# Mutating a minibinder against a DUF4412 domain

The target is a DUF4412 domain-containing protein from Verrucomicrobiota.

Target sequence: MIFRQYLTFASLLMSLFFSTGCFESIEGFKNEIENMQVPRLMIEARGIDYGGGSGSEMTLPISGTAIKLEREPVVGEYDIINVEMVKVDMGMALLIQITDKGSRELYRRSVTHRGSRIVFTCNGQPFGATRLSGTIEDGQFYTFVEVPDDELGQFVIDLKASIQELQSHYKY

Starting binder: MKVKEEFDNPEGKELMEELVKYLEKMKKEMDGESFRVTIFIIKQKIKKMKSLSKKDKKKMYKILDDFLDD

The two are predicted to dock like this:
Amino acid sequence: MIFRQYLTFASLLMSLFFSTGCFESIEGFKNEIENMQVPRLMIEARGIDYGGGSGSEMTLPISGTAIKLEREPVVGEYDIINVEMVKVDMGMALLIQITDKGSRELYRRSVTHRGSRIVFTCNGQPFGATRLSGTIEDGQFYTFVEVPDDELGQFVIDLKASIQELQSHYKY
Amino acid sequence: MKVKEEFDNPEGKELMEELVKYLEKMKKEMDGESFRVTIFIIKQKIKKMKSLSKKDKKKMYKILDDFLDD
């Protein structure tokens, strides 16, 4: 019931709005902005930084696991190029596709931050944590996320749309 | 928050009034860096809007920048 594609609305208004894309642009503009999800991959801080104040502590939304994170992301929002919902043996996971630069940085941290967790965040909120492995093949990073199964599909839809916006406007 | 600026295009004023409501909510729900990125995206989308005059776009940028100062 929930998501009609505006098919009926678009059909009724086609002749009226053909020369004025302004109404369609404004509605699309609002939809893209209200659902904006800025993704990042963060890394667990190692012991010395716990009292330094340069990072933050985040608590995962369902498990309640608290993780102290370094201030700077390992993979920033412009180095995340796509996400997919994938079924794996243990359930639904998120496949995060990243740039070569992001993959190299994750690998570098797998050596310098051995055993640390990578935390996937959106808008500064944590959603999942995964122990860092050594090799990232084909720019593919997998993580489970603490999003209810019945909400995960929409979460990925919003995230994909946000990534497209970020990639189209990343000049800064 | 009310948009008090005068706009050449009244639809532009309506857009900004609605947008300000979303921005007030997003500022509370996002960290500062993500909110700054969002403001940047909004500016880029406004820049591409052909229905808005240069004057109206400048007013919109000023309103958006005021959100970042707080």
């Amino acid at each position: 019931m929930i998501f009609r594609q505006y098919l009926t609305f678009a059909s009724l208004l086609m002749s009226l709005f053909f020369s004025t894309g302004c109404f369609e642009s404004i509605e699309g503009f609002k939809n893209e902005i209200e659902n904006m999800q800025v993704p990042r991959l963060m890394i667990e801080a190692r012991g010395i930084d716990y009292g330094g104040g340069s990072g933050s502590e985040m608590t995962l939304p369902i498990s309640g696991t608290a993780i102290k994170l370094e201030r700077e992301p390992v993979v920033g929002e412009y180095d995340i190029i796509n996400v997919e919902m994938v079924k794996v043996d243990m359930g639904m996971a998120l496949l995060i596709q990243i740039t070569d630069k992001g993959s190299r940085e994750l690998y570098r941290r797998s050596v310098t931050h051995r055993g640390s967790r990578i935390v996937f965040t959106c808008n500064g909120q944590p959603f999942g944590a995964t122990r860092l492995s050594g090799t990232i093949e084909d720019g593919q990073f997998y993580t489970f996320v603490e999003v209810p199964d019945d909400e995960l599909g929409q979460f990925v839809i919003d995230l994909k749309a946000s990534i497209q916006e970020l990639q189209s406007h990343y000049k800064y | 928050m009310k948009v008090k600026e005068e706009f050449d295009n009244p639809e532009g004023k309506e857009l900004m009034e609605e947008l300000v409501k979303y921005l007030e909510k997003m500022k509370k729900e996002m960290d500062g860096e993500s909110f700054r990125v969002t403001i940047f995206i909004i500016k880029q989308k406004i820049k591409k809007m052909k229905s808005l005059s240069k004057k109206d776009k400048k007013k919109m940028y000023k309103i958006l920048d005021d959100f970042l100062d707080d």

All structures and mutational effects described here were inferred by computation rather than measured.

## Glu11→Arg, Leu19→Trp, Ile46→Met

The starting binder was the first template, the best design so far. Its Leu19 and Ile46 lay against target Phe29, while Glu11 had no stable partner. The modeled mutations appeared to leave binding unaffected, so the template stayed. Trp19 additionally reached target Lys30 and Ile33, Met46 kept Phe29, and Arg11 remained unengaged. Extra contact alone brought no evident benefit.

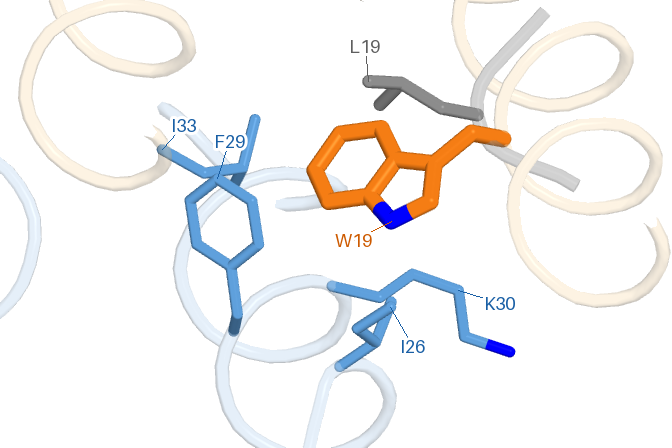
Leu19→Trp near target Phe29, Lys30 and Ile33, with the old side chain gray, the new one orange and target residues blue. Only one of the repeated predictions is pictured each time, with dashes for its possible hydrogen bonds; the text counts only contacts that most of the models share.

## Tyr22→Ile, Val37→Arg

Binder Tyr22 rested against target Lys30 and Glu34, and Val37 against target Val38. With both mutations, the binder was predicted to bind more tightly, and this candidate became the template. Ile22 kept the same partners, while Arg37 formed a salt bridge with target Glu77 and touched Tyr78 and Leu166. Reaching that acid with a long, positive side chain plausibly helped, although neither mutation was tried alone.

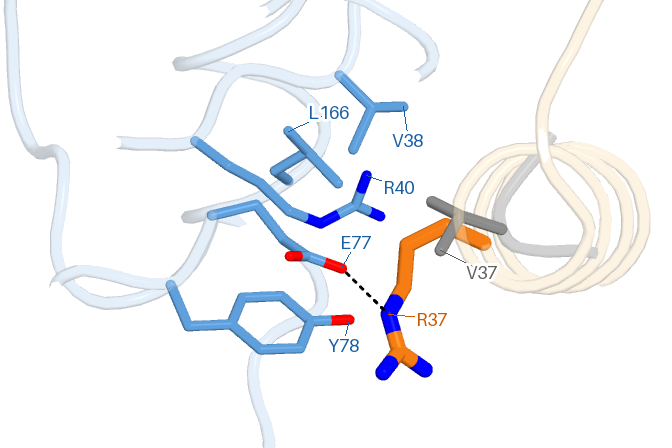
Val37→Arg near target Glu77, Tyr78 and Leu166.

## Lys13→Arg, Ile22→Gln, Thr38→Val

Binder Lys13 had no lasting contact, Ile22 met target Lys30 and Glu34, and Thr38 grazed target Ile33, Met36 and Val38. These mutations would probably compromise binding, and were dropped. Arg13 found no partner, Val38 of the binder leaned on target Met36, and Gln22 lost target Lys30. A polar amide may cover that lysine's hydrocarbon stem less well than isoleucine.

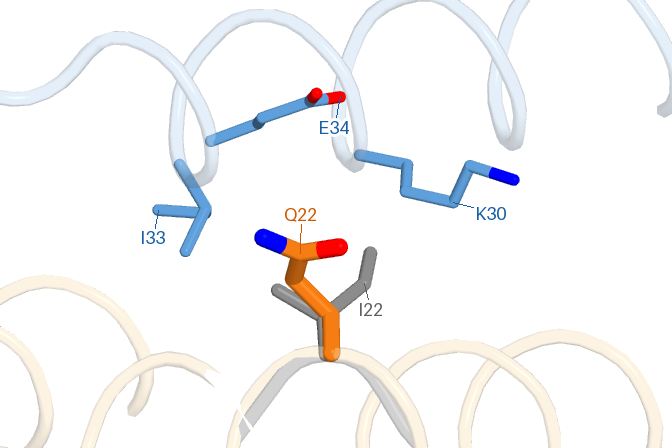
Ile22→Gln near target Lys30, Ile33 and Glu34.

## Met26→Lys, Phe40→His, Ile41→Val, Ile42→Ala

Binder Met26 touched target Ile33, and Phe40 target His169. Binder Ile41 met target Met36, Glu165, Leu166 and His169, while Ile42 covered target Phe29 and Ile33. This modeled combination appeared to enhance binding and became the template.

Lys26 hydrogen-bonded to the target's Glu34 backbone, His40 only brushed His169, Val41 lost Leu166, and Ala42 kept its partners. Binder Leu19 and Ile22 now also reached target Ile33. Smaller side chains on the second helix may have let the binder settle closer, though the new hydrogen bond could also have contributed.

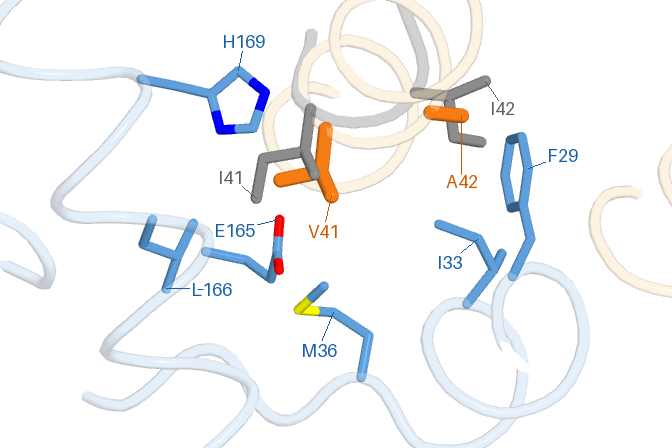
Ile41→Val and Ile42→Ala near target Phe29, Ile33, Met36 and His169.

## Met30→Gln, His40→Lys

Met30, in a binder loop, lay against target Met36 and Asn123, and His40 skimmed target His169. The variant was predicted to bind as before, leaving the template in place. Gln30 gave up Met36 but hydrogen-bonded to Asn123, while Lys40 grazed target Tyr78. The polar gain may have offset the lost nonpolar contact.

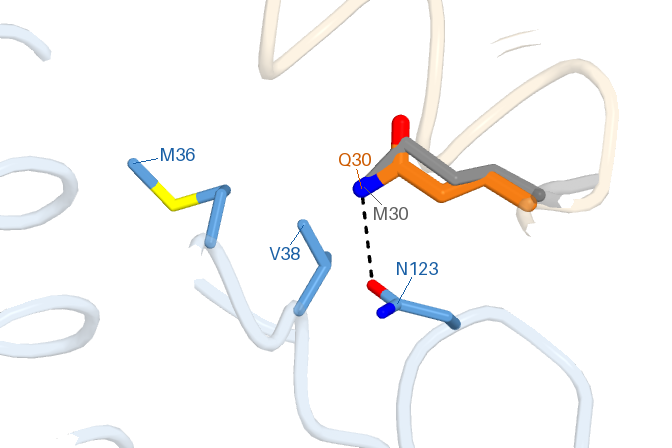
Met30→Gln near target Met36, Val38 and Asn123.

## Glu18→Asp, Ser51→Gln, Asp66→Arg

Binder Glu18 formed a salt bridge with target Lys30, Ser51 brushed target Cys22, and Asp66, on the third helix, had no stable partner. These mutations would probably improve binding, and all were carried into the template. Asp18 kept the salt bridge, Gln51 still only brushed Cys22, and Arg66 stayed unengaged. The contacts did not explain the gain.

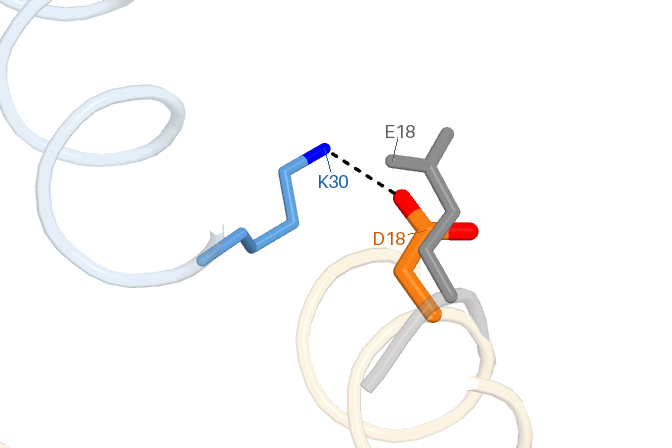
Glu18→Asp beside target Lys30.

## Met30→Ile, Asp31→Glu, Ala42→Tyr

Binder Met30 touched target Asn123, and Ala42 target Phe29. Binder Asp31 formed a salt bridge with target Arg40 and hydrogen bonds to the backbone of Asn123 and Gly124. The modeled mutations appeared to impair binding severely and were discarded.

The binder shifted on the target. Ile30 added target Val38, and Tyr42 hydrogen-bonded to the backbone of target Phe29 and Ile33, but Glu31 retained only a faint contact with Arg40. Tyrosine's bulk may have displaced the binder, or glutamate may have been too long for the loop's polar network.

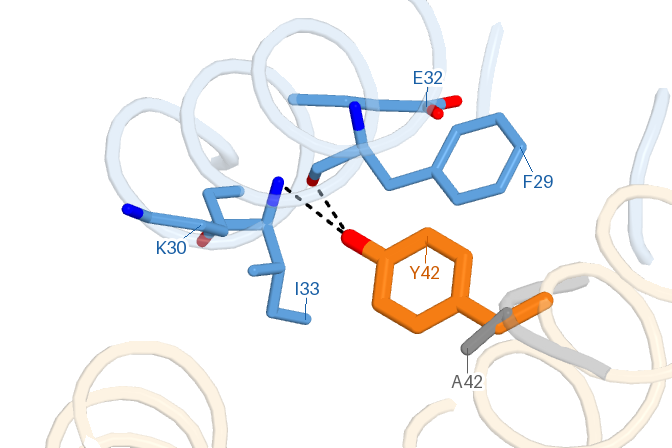
Ala42→Tyr near target Phe29 and Ile33, with the old binder laid onto the new pose.

## Leu15→Lys, His40→Arg, Lys45→Arg

Binder Leu15 met target Phe29 and Lys30, and His40 now hydrogen-bonded to the target's His169 backbone. Binder Lys45 lay along target Phe29 and paired with Glu32 and Glu165. The variant was predicted to bind more loosely and was set aside. Arg45 preserved both salt bridges, but Arg40 lost the hydrogen bond and Lys15 moved to target Phe23 and Ile26. A charged residue at 15 probably suited the surface around Phe29 poorly.

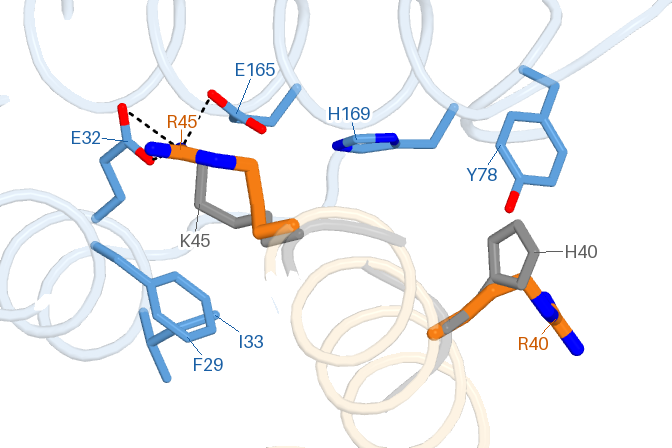
Lys45→Arg and His40→Arg near target Glu32, Tyr78, Glu165 and His169.

## Lys26→Tyr, Arg37→Lys

Binder Lys26 hydrogen-bonded to the target's Glu34 backbone. Binder Arg37 paired with target Glu77, hydrogen-bonded to Tyr78 and touched Val38. These mutations would probably compromise binding greatly, so the template stood. Tyr26 kept its backbone bond. Lys37 kept the salt bridge but lost Val38 and the hydrogen bond to Tyr78. Arginine's broad guanidinium group may offer more than charge, although Tyr26 could also have been costly, since nearby binder contacts with target Lys30 and Ile33 disappeared.

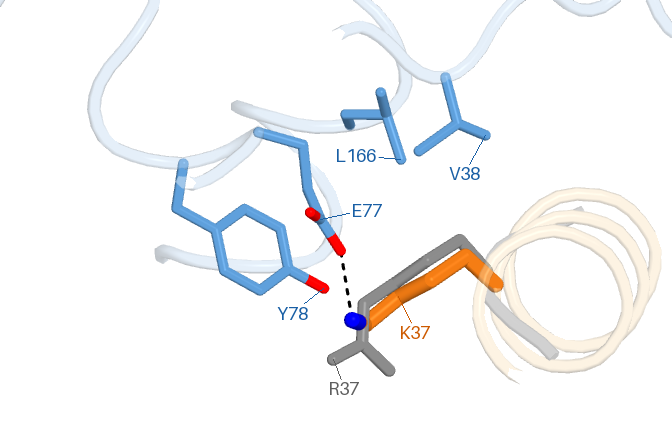
Arg37→Lys near target Val38, Glu77 and Tyr78.

## Glu11→Val, Val41→Trp, Lys45→Tyr, Met49→Asn

Binder Glu11 grazed target Cys22, and Val41 sat against target Ile33, Met36 and His169. Binder Lys45 bridged target Glu32 and Glu165 and, like Met49, touched Phe29. This modeled set appeared to weaken binding sharply and was not kept.

Val11 brushed target Ile26, Trp41 lost Ile33 and Met36, and Asn49 lost contact altogether. Tyr45 hydrogen-bonded to target Ser25 but could form neither salt bridge. Losing charge pairing and nonpolar coverage together likely explained the drop.

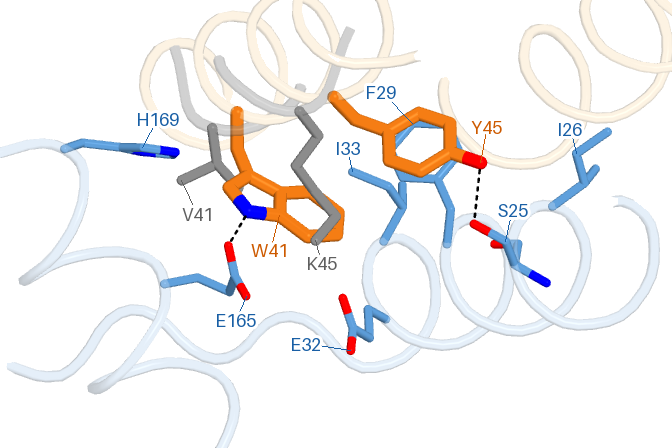
Val41→Trp and Lys45→Tyr near target Ser25, Phe29, Glu32, Glu165 and His169.

## Ile22→Leu, Leu23→Gln, Glu29→Lys, Ser34→Ala

Binder Ile22 met target Lys30, Ile33 and Glu34, and Leu23 also touched Ile33. Binder Glu29 skimmed target Asn123 and Gln125, while Ser34 touched target Val38 and Asn123 and hydrogen-bonded to Arg40. The variant was predicted to bind far more loosely and was discarded.

Leu22 lost Ile33, Gln23 scarcely reached it, and Lys29 remained peripheral. Ala34, lacking a hydroxyl, kept only Val38, and binder Asp31 lost its backbone bond to Asn123. Both the nonpolar patch and the polar network probably suffered.

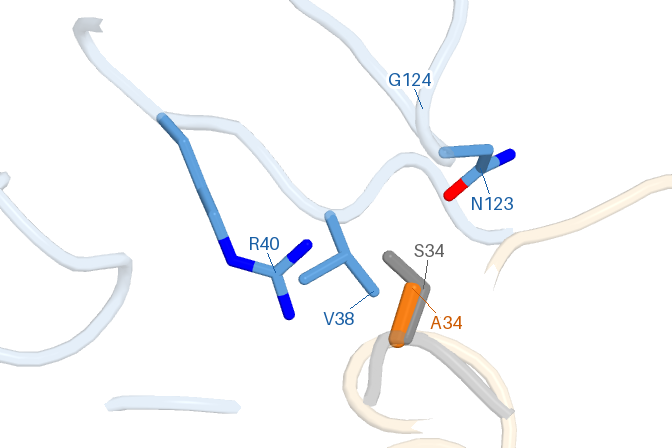
Ser34→Ala near target Val38, Arg40 and Asn123.

## Asp18→Tyr, Asp31→Tyr, His40→Gln

Binder Asp18 and Asp31 paired with target Lys30 and Arg40, respectively, and His40 bonded to the target's His169 backbone. These mutations would probably damage binding badly, and the template was retained. Tyr18 hydrogen-bonded to target Glu34, and Gln40 to His169, but both salt bridges vanished. Tyr31 only grazed Arg40 and its surroundings. Neutral rings were presumably poor substitutes for acids facing positive residues.

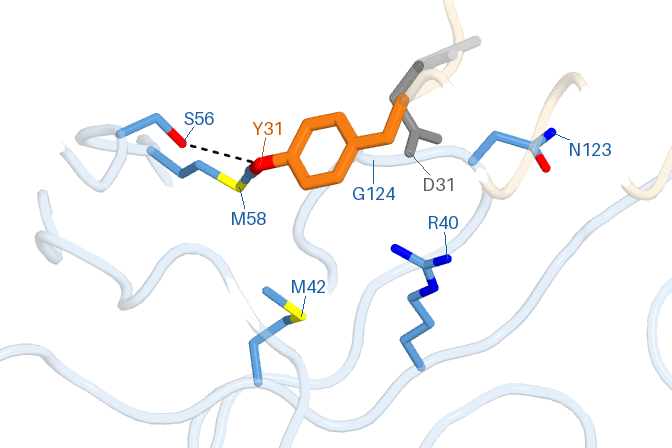
Asp31→Tyr near target Arg40, Met42, Asn123 and Gly124.

## Leu15→Phe, Glu29→His, Asp31→Ser, Ala42→Trp

Binder Leu15 and Ala42 both touched target Phe29, Glu29 skimmed target Asn123 and Gln125, and Asp31 held target Arg40, Asn123 and Gly124. The modeled candidate appeared to impair binding severely and was dropped.

The binder shifted, with Phe15 trading target Phe29 for Ile26 and Trp42 lying against Phe29 and Ile33. His29 met target Asn123 and Gly124, while Ser31 left them for a backbone hydrogen bond with target Glu77. As with the Tyr42 candidate, bulk at 42 coincided with losing Asp31, so either could have caused the shift.

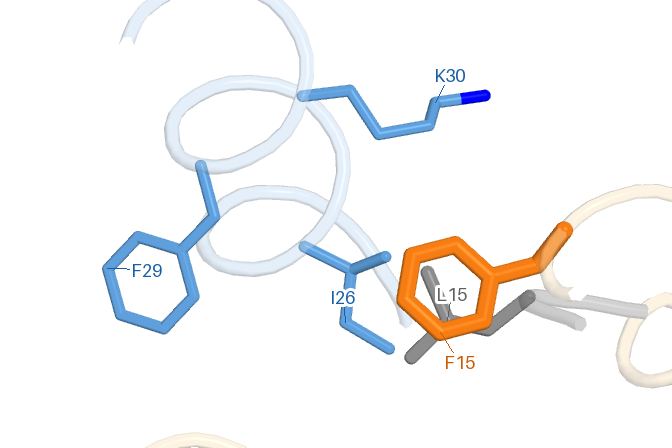
Leu15→Phe near target Ile26, Phe29 and Lys30.

## Leu15→Met, Lys25→Arg, Thr38→Val

Binder Leu15 met target Phe29 and Lys30, Lys25 had no stable partner, and Thr38 touched target Ile33 and Met36. The variant was predicted to bind as before, so the template stayed. Met15 kept Phe29 and exchanged Lys30 for target Ile26, Arg25 paired with target Glu34, and binder Val38 kept only Met36. Weaker coverage of Ile33 may have offset the new salt bridge.

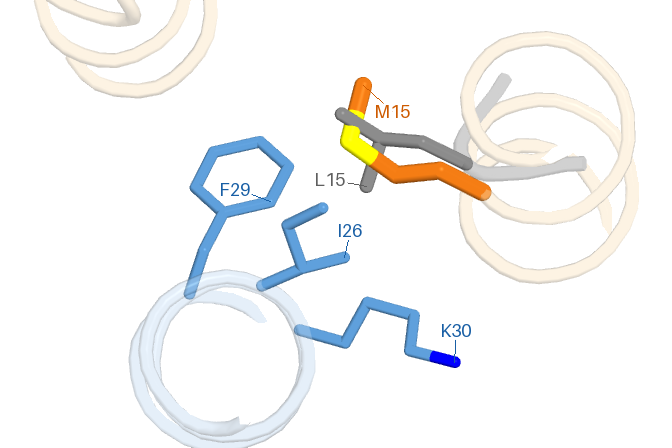
Leu15→Met near target Ile26, Phe29 and Lys30.

## Leu15→Met, Lys25→Arg

This candidate again replaced binder Leu15, beside target Phe29 and Lys30, and the unpartnered Lys25, but retained Thr38. Binding would probably be untouched, and the template remained. Met15 and Arg25 made the same contacts as in the preceding candidate. The comparison suggested that threonine and valine were nearly interchangeable at binder position 38, and that flexible, nonpolar methionine could stand in for Leu15.

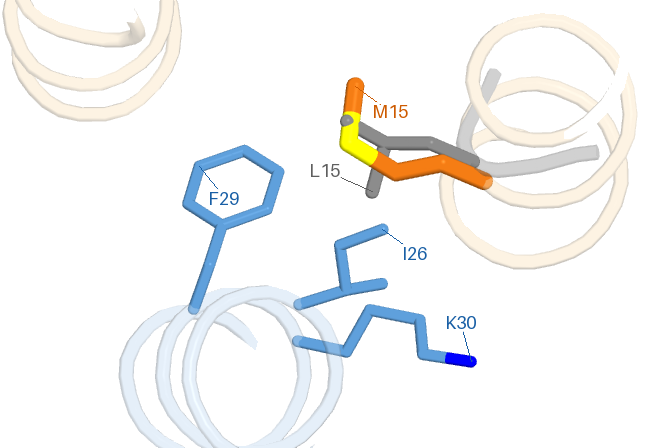
Leu15→Met beside target Ile26, Phe29 and Lys30.

## Ile22→Met, Lys48→Tyr

Binder Ile22 met target Lys30, Ile33 and Glu34, while Lys48 brushed target His169. The modeled pair appeared to impair binding and was not adopted. Met22 kept the same partners, Tyr48 had none, and binder Leu23 and Thr38 lost target Ile33. Compact, branched isoleucine may have supported the neighboring packing better, though Tyr48 could share responsibility.

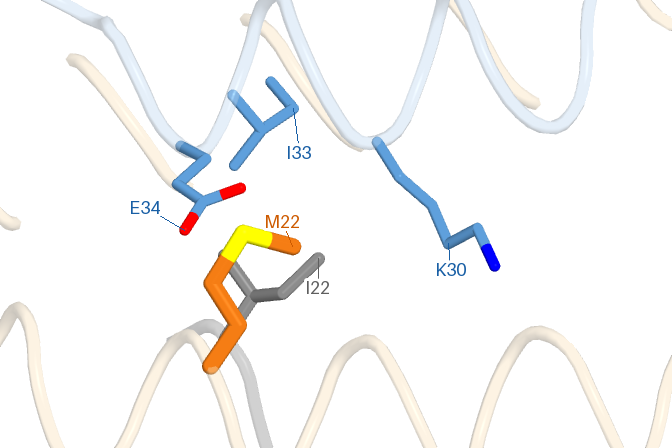
Ile22→Met near target Lys30, Ile33 and Glu34.

## The final design

The best design was the template established by Glu18→Asp, Ser51→Gln and Asp66→Arg. It also carried Tyr22→Ile, Met26→Lys, Val37→Arg, Phe40→His, Ile41→Val and Ile42→Ala. It was predicted to bind far better than the starting binder, with a confidently modeled interface.

Final binder: MKVKEEFDNPEGKELMEDLVKILEKKKKEMDGESFRRTIHVAKQKIKKMKQLSKKDKKKMYKILDRFLDD

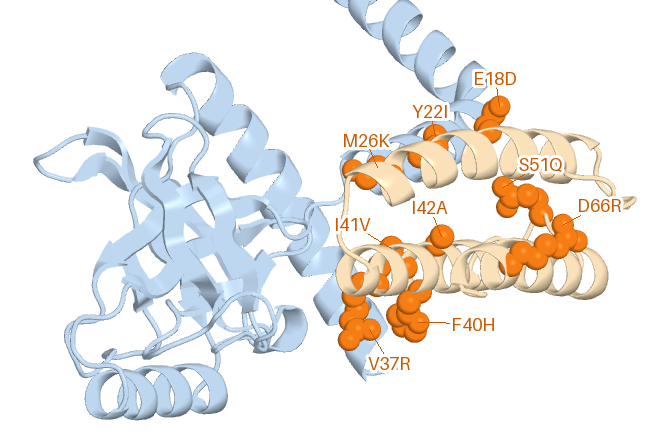
The final complex, with the target pale blue, the binder pale orange and side chains differing from the start as orange spheres.

## What this target wants from a binder

The predictions favored aliphatic side chains over target Phe29, Ile33 and Met36. The binder supplied leucine at 15, 19 and 23, isoleucine at 22 and 46, and methionine at 49, with small Val41 and Ala42 between them.

Around that patch, they favored complementary polar groups. Binder Asp18 paired with target Lys30, Lys26 bonded to the Glu34 backbone, Arg37 engaged Glu77 and Tyr78, and Lys45 bridged Glu32 and Glu165. Binder Asp31 and Ser34 together held the target's Arg40 and Asn123 region.

Because mutations came in groups, individual effects remained inferences. Still, the predictions argued against large rings at binder positions 41 and 42, polar residues at 15, 22, 23 and 49, and replacing Asp31, Ser34 or Arg37. They gave little reward for extra contacts at 19 or 25.